A tryptophan on a loop marks one edge of an aromatic-rich site on the target, a transglutaminase superfamily protein from Gammaproteobacteria. A 90-residue minibinder with three helices lies against this site. The structures and binding effects described here are all predicted by computation, and none is measured.

Target sequence: MNNFARIRCGFSSPEAVSQYMQDNLKYATKEQKQASKIYGCWWKTPEETYCDGFGFCYDLASFALECLLCSNLAHANILFVAWGDWGKDSNAGHFVCTYRIDSFYYCIDNGYLKGPYSFDQLLQVTARNRAIHTHRFIESDHIHYHLKYQEMGCFLED

Starting binder: MTIKEMKKELKKLKKRLRRLWKMRGGPSPLYMFFANQEIESIEISIEDLEEGKDIDKEDVVKAIKRLKRNIEYKKKRLEKELKKLEEEEQ

That tryptophan is target Trp86, which meets binder Trp21, Met32 and Phe33. Each variant applies its swaps to the working design, meaning the best binder so far.

Q: Is the p.Pro29Ser/p.Tyr31Phe/p.Glu38Leu variant predicted to be a stronger binder? In the binder's second helix, Pro29 touches target Phe80 and Thr134, Tyr31 touches target Phe155, and Glu38 hydrogen-bonds to target Trp42.

A: Yes, it is predicted to be stronger, and it becomes the working design. Binder Ser29 keeps target Phe80 and hydrogen-bonds to target Trp86, while binder Phe31 stays against target Phe155. Binder Leu38 reaches both Trp42 and Phe155 of the target, whose rings plausibly prefer a nonpolar neighbour to a carboxylate, though no swap is tested alone.

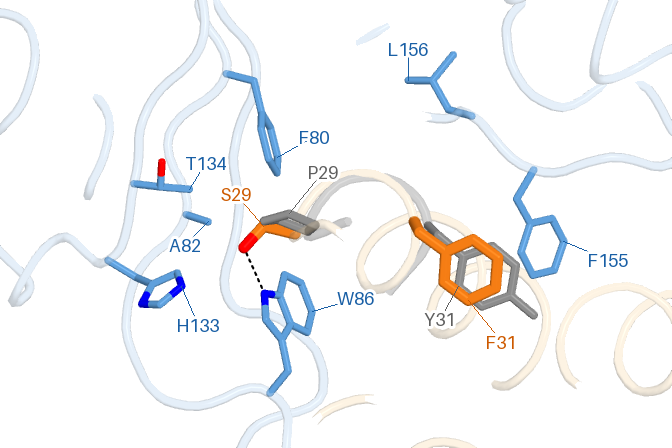
Binder p.Pro29Ser/p.Tyr31Phe near target Phe80, Trp86 and Phe155, with old side chains gray, new ones orange and target residues blue. Only one of the repeated predictions is pictured each time, with dashes for its possible hydrogen bonds; the description keeps to bonds found in a majority of the models.

Q: Would you expect p.Asp48Phe/p.Ala63Ser/p.Glu72Lys to loosen the binder's hold? Binder Asp48, in the second helix, grazes target Gln34. In the third, Ala63 grazes target Ile38 and Glu72 has no lasting contact.

A: No, the modelled hold tightens, and all three swaps carry forward. Binder Phe48 lies against Lys30, Glu31 and Gln34 of a target helix, and binder Ile55 also meets that glutamine. Contacts at the other two positions are unchanged, so the ring covering the carbon stems of those polar side chains is the likeliest explanation.

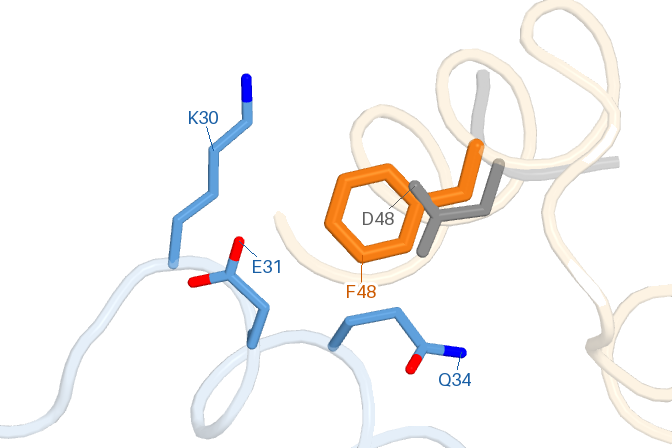
Binder p.Asp48Phe beside target Lys30, Glu31 and Gln34.

Q: I'm curious whether p.Arg18Tyr/p.Ser29Pro/p.Phe48Glu leaves the target bound more firmly in the model. Binder Arg18, in the first helix, touches target Gly87, Ser29 touches target Phe80 and Trp86, and Phe48 covers target Lys30, Glu31 and Gln34.

A: No, far less firmly by prediction, so the working design stands. Binder Tyr18 still meets target Gly87, and Pro29 trades target Trp86 for Ala82 and Thr134. Binder Glu48 hydrogen-bonds to target Gln34 but sits close to target Glu31. Repulsion between these acids, along with loss of the ring, may explain much of the drop.

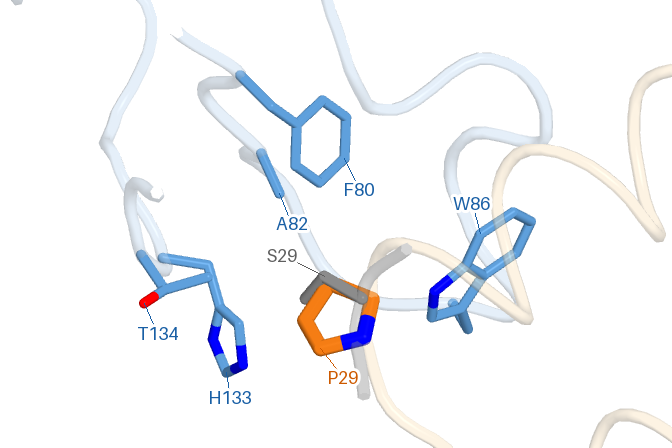
Binder p.Ser29Pro among target Phe80, Ala82, Trp86 and Thr134.

Q: Is p.Leu30Phe/p.Arg77Tyr computed to make a stronger binder? Binder Leu30, early in the second helix, rests on the target's strand residues Phe80 and Phe95. Binder Arg77 has no regular partner on the target.

A: No, it is predicted to bind about as well and is not kept. Binder Phe30 adds target Trp43, while Tyr77 remains unengaged. The patch seems to have room for a ring, but leucine may already cover enough of it.

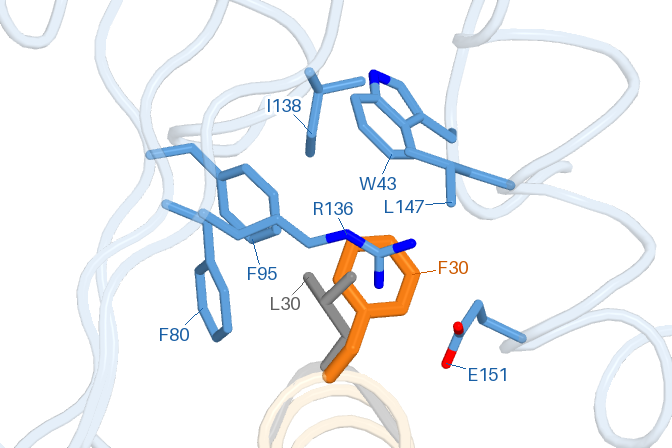
Binder p.Leu30Phe near target Trp43, Phe80 and Phe95.

Q: Would you expect p.Val60Ser/p.Asn70Trp to loosen the hold? In the binder's third helix, Val60 makes no lasting contact, while Asn70 touches target Phe155 and hydrogen-bonds to the target backbone at Gly153 and Phe155.

A: No, the predicted hold is essentially unchanged, and the working design stays. Binder Ser60 brushes target Lys37, and Trp70 rests on target Phe155 without the hydrogen bonds. Aromatic contact may make up for their loss.

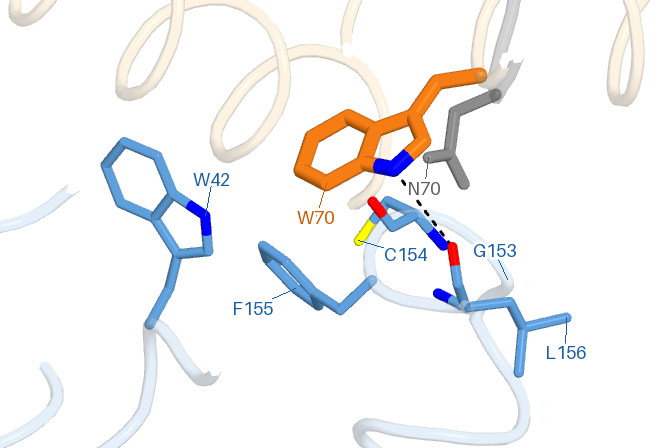
Binder p.Asn70Trp beside target Gly153, Cys154 and Phe155.

Q: Does p.Leu38Val/p.Arg66Glu leave the target more firmly bound in the model? Binder Leu38 touches target Trp42 and Phe155, and binder Arg66, in the third helix, touches target Gly153.

A: No, about as firmly by prediction, and neither swap is kept. The shorter binder Val38 retains only target Trp42, and Glu66 just grazes target Tyr39. The lost contacts appear dispensable, perhaps because a nonpolar side chain still faces the tryptophan.

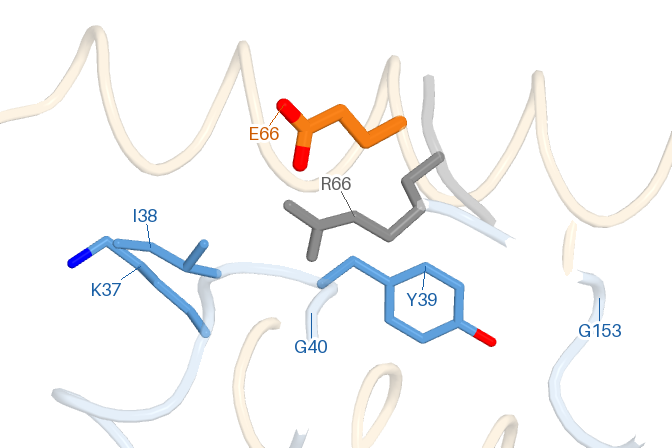
Binder p.Arg66Glu near target Tyr39 and Gly153.

Q: Is the p.Asn70His/p.Lys74Arg variant predicted to bind more strongly? Binder Asn70 bonds to the target backbone at Gly153 and Phe155, and Lys74, a helical turn along, forms a salt bridge with target Glu157.

A: No, computed binding is about the same, so it is set aside. Binder His70 keeps the bond to target Gly153 and touches target Cys154, while Arg74 preserves the salt bridge. Both replacements probably do much the same job as the originals.

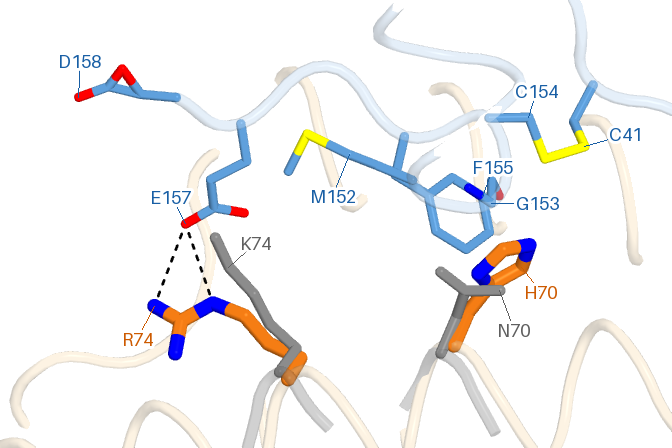
Binder p.Asn70His/p.Lys74Arg with target Gly153, Cys154 and Glu157.

Q: Would you expect p.Leu30Phe/p.Ala35Gln/p.Arg66Leu to weaken the grip? Binder Leu30 touches target Phe80 and Phe95, Ala35 in the same helix touches target Phe155, and Arg66 touches target Gly153.

A: No, the modelled grip is much the same, and the working design stands. Binder Phe30 adds target Trp43, Ile138 and Leu156, but binder Gln35 and Leu66 make no lasting contact. Gains and losses may cancel, or each may matter little.

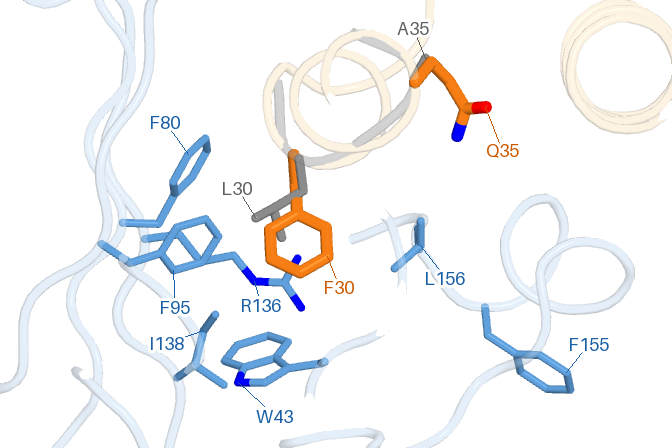
Binder p.Leu30Phe/p.Ala35Gln near target Trp43, Phe80, Phe95 and Phe155.

Q: I'd appreciate your insight on whether p.Ser45Ile/p.Lys74Glu/p.Arg77Ser gives firmer predicted binding. Binder Ser45, in the second helix, hydrogen-bonds to target Gln34, Lys74 pairs with target Glu157, and Arg77 is unengaged.

A: No, predicted binding is far weaker, and the swaps are dropped. Binder Ile45 touches target Gln34 but cannot replace the hydrogen bond, and binder Ile55 loses that glutamine. Binder Glu74 and Ser77 find no partner. Losing the hydrogen bond and reversing a charge near the target's acidic tail could both contribute.

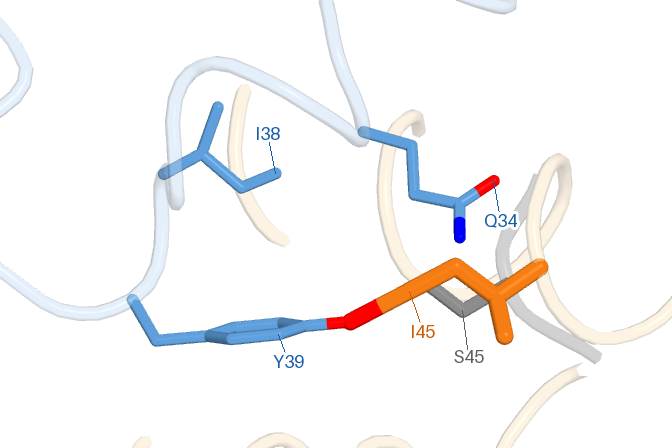
Binder p.Ser45Ile beside target Gln34, Ile38 and Tyr39.

Q: Is p.Phe33Val/p.Asn70Lys/p.Lys74Asn predicted to make a stronger binder? Binder Phe33, in the second helix, nestles among target Tyr58, Phe80, Trp86, Gly93 and Phe95. Binder Asn70 bonds to the target backbone, and Lys74 pairs with target Glu157.

A: No, it is computed to be much weaker and is not kept. The binder shifts, its Val33 reaches only target Phe80 and Phe95, and its Phe34 loses target Trp43, Tyr58 and Phe95. Binder Lys70 finds backbone bonds at target Cys154 and Glu157, but the salt bridge from position 74 is gone. Valine is probably too small for the aromatic pocket, though the other swaps may share the blame.

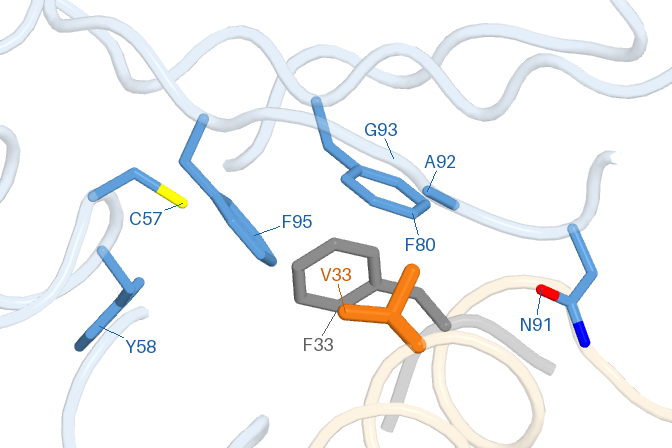
Binder p.Phe33Val among target Tyr58, Phe80, Gly93 and Phe95.

Q: Would you expect p.Arg19Lys/p.Asp59Thr to loosen the hold? Binder Arg19, in the first helix, has no lasting target contact, and Asp59, in the third, touches target Tyr39.

A: No, the predicted hold tightens, and this becomes the working design. Binder Lys19 stays unengaged, while Thr59 touches both Ile38 and Tyr39 on a target loop. Binder Gln37 and Leu38 also gain target Lys37, and binder Ser41 gains target Ile38. Threonine, uncharged and bearing a methyl group, plausibly suits this loop better than aspartate, although its effect is not isolated.

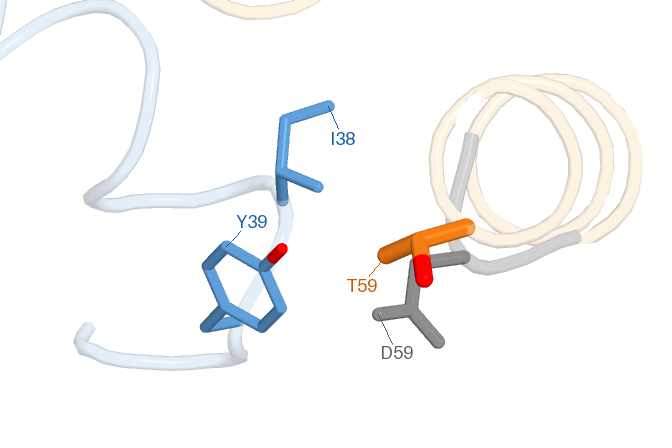
Binder p.Asp59Thr beside target Ile38 and Tyr39.

Q: I'm curious whether p.Leu30Gly/p.Glu47Arg/p.Phe48Tyr holds the target more firmly in the model. Binder Leu30 touches target Phe80, Phe95 and Glu151. Further along its helix, Glu47 forms a salt bridge with target Lys30, and Phe48 covers target Lys30, Glu31 and Gln34.

A: No, far less firmly by prediction, so the working design stays. The binder cannot be placed reliably, leaving no contacts to explain the result. On general grounds, glycine removes a nonpolar side chain and can destabilize a helix, and arginine could repel target Lys30.

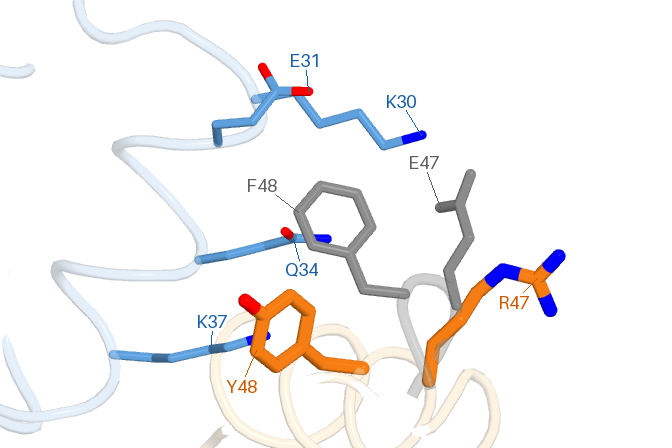
Binder p.Glu47Arg/p.Phe48Tyr with target Lys30, Glu31 and Gln34.

Q: Is the p.Ser41Lys/p.Glu47Ala/p.Arg69Leu variant computed to bind more strongly? Binder Ser41, in the second helix, hydrogen-bonds to the backbone of target Lys33 and touches target Ile38. Binder Glu47 and Arg69 form salt bridges with target Lys30 and Asp158, respectively.

A: No, it is predicted to be weaker and is set aside. Binder Lys41 touches target Gln34 and Ile38 and bonds to the backbone of target Ser36 instead. Both salt bridges vanish, and binder Gln37 and Leu38 lose target Lys37. Lost charge pairing, crowding or both could be responsible.

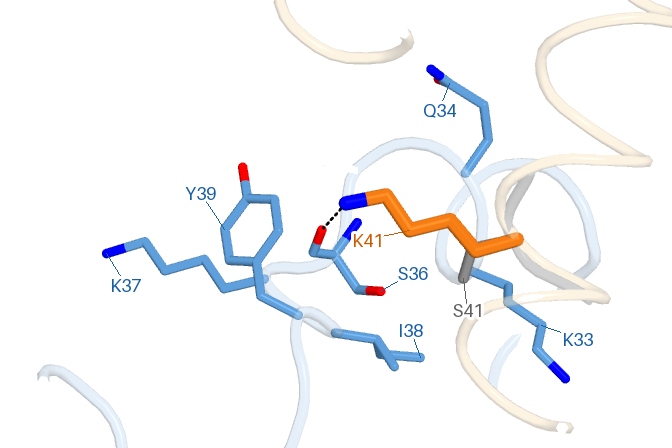
Binder p.Ser41Lys near target Lys33, Gln34, Ser36 and Ile38.

Q: Would you expect p.Ser41Leu/p.Phe48Leu to loosen the grip? Binder Ser41 bonds to the backbone of target Lys33, and binder Phe48 spans target Lys30, Glu31 and Gln34.

A: Yes, the modelled grip loosens greatly, and neither swap is kept. Binder Leu41 touches target Lys33 and Ile38 without a hydrogen bond, Leu48 retains only target Gln34, and contacts with target Lys37 are lost. Nonpolar character alone apparently cannot replace a small hydroxyl and a broad ring.

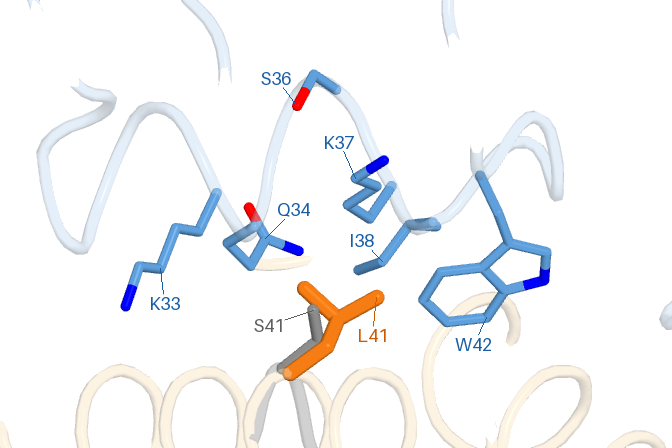
Binder p.Ser41Leu near target Lys33, Lys37 and Ile38.

Q: Does p.Asn36Gln/p.Ser41Trp leave the target more firmly bound in the model? In the binder's second helix, Asn36 touches target Trp86, while Ser41 meets target Ile38 and the backbone of target Lys33.

A: No, less firmly by prediction, and the working design stands. Binder Gln36 adds target Ser90, and Trp41 bonds to the target backbone at Lys33 and Gln34 and reaches target Tyr39. However, binder Phe34 loses target Trp42, and binder Gln37 loses target Lys37 and its hydrogen bond to target Tyr58. The bulky ring may gain its contacts at its neighbours' expense.

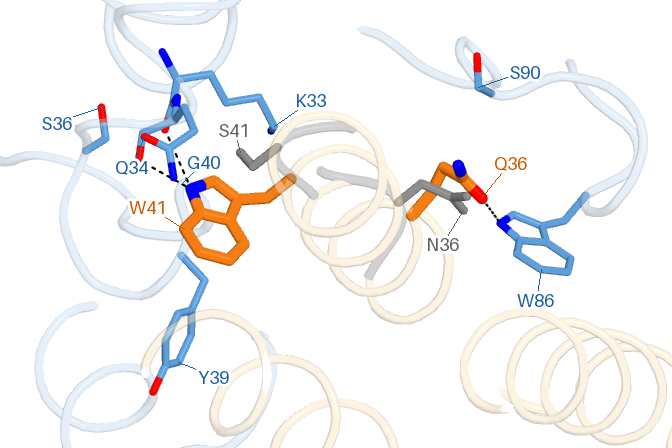
Binder p.Asn36Gln/p.Ser41Trp with target Lys33, Gln34, Trp86 and Ser90.

The best design overall carries p.Arg19Lys/p.Pro29Ser/p.Tyr31Phe/p.Glu38Leu/p.Asp48Phe/p.Asp59Thr/p.Ala63Ser/p.Glu72Lys. It is predicted to bind far better than the starting binder, with a confidently modelled interface.

Its sequence: MTIKEMKKELKKLKKRLRKLWKMRGGPSSLFMFFANQLIESIEISIEFLEEGKDIDKETVVKSIKRLKRNIKYKKKRLEKELKKLEEEEQ

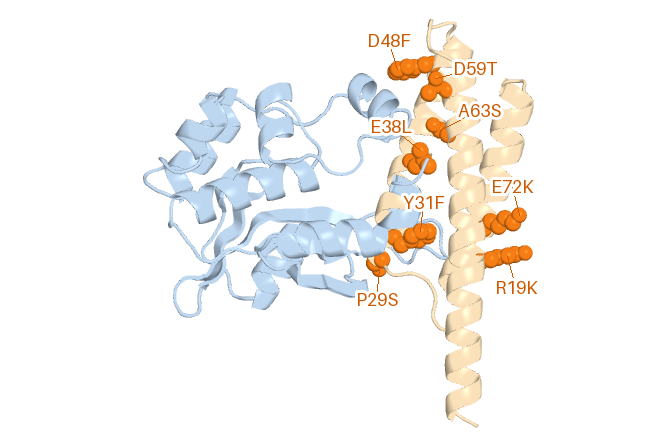
The whole final complex, with the target pale blue, the binder pale orange and side chains that differ from the start as orange spheres.

The predictions favor a binder whose second helix presents nonpolar side chains to the target's aromatic site: rings at binder positions 33 and 34, leucine or phenylalanine at 30, and leucine or valine at 38. Further along, they favor small hydrogen-bonding serines at 41 and 45 and phenylalanine at 48. From the third helix, they favor threonine at 59 against target Ile38 and Tyr39, and a positive charge at 74 facing target Glu157. The salt bridges from binder Glu47 and Arg69 may also help, while positions 66 and 70 tolerate some variety.

Because the swaps come in groups, what to avoid is an inference. The predictions disfavor variants with a shrunken side chain at binder position 33, glycine at 30, bulk at 41 or 45, an acid or leucine at 48, or no positive charge at 74.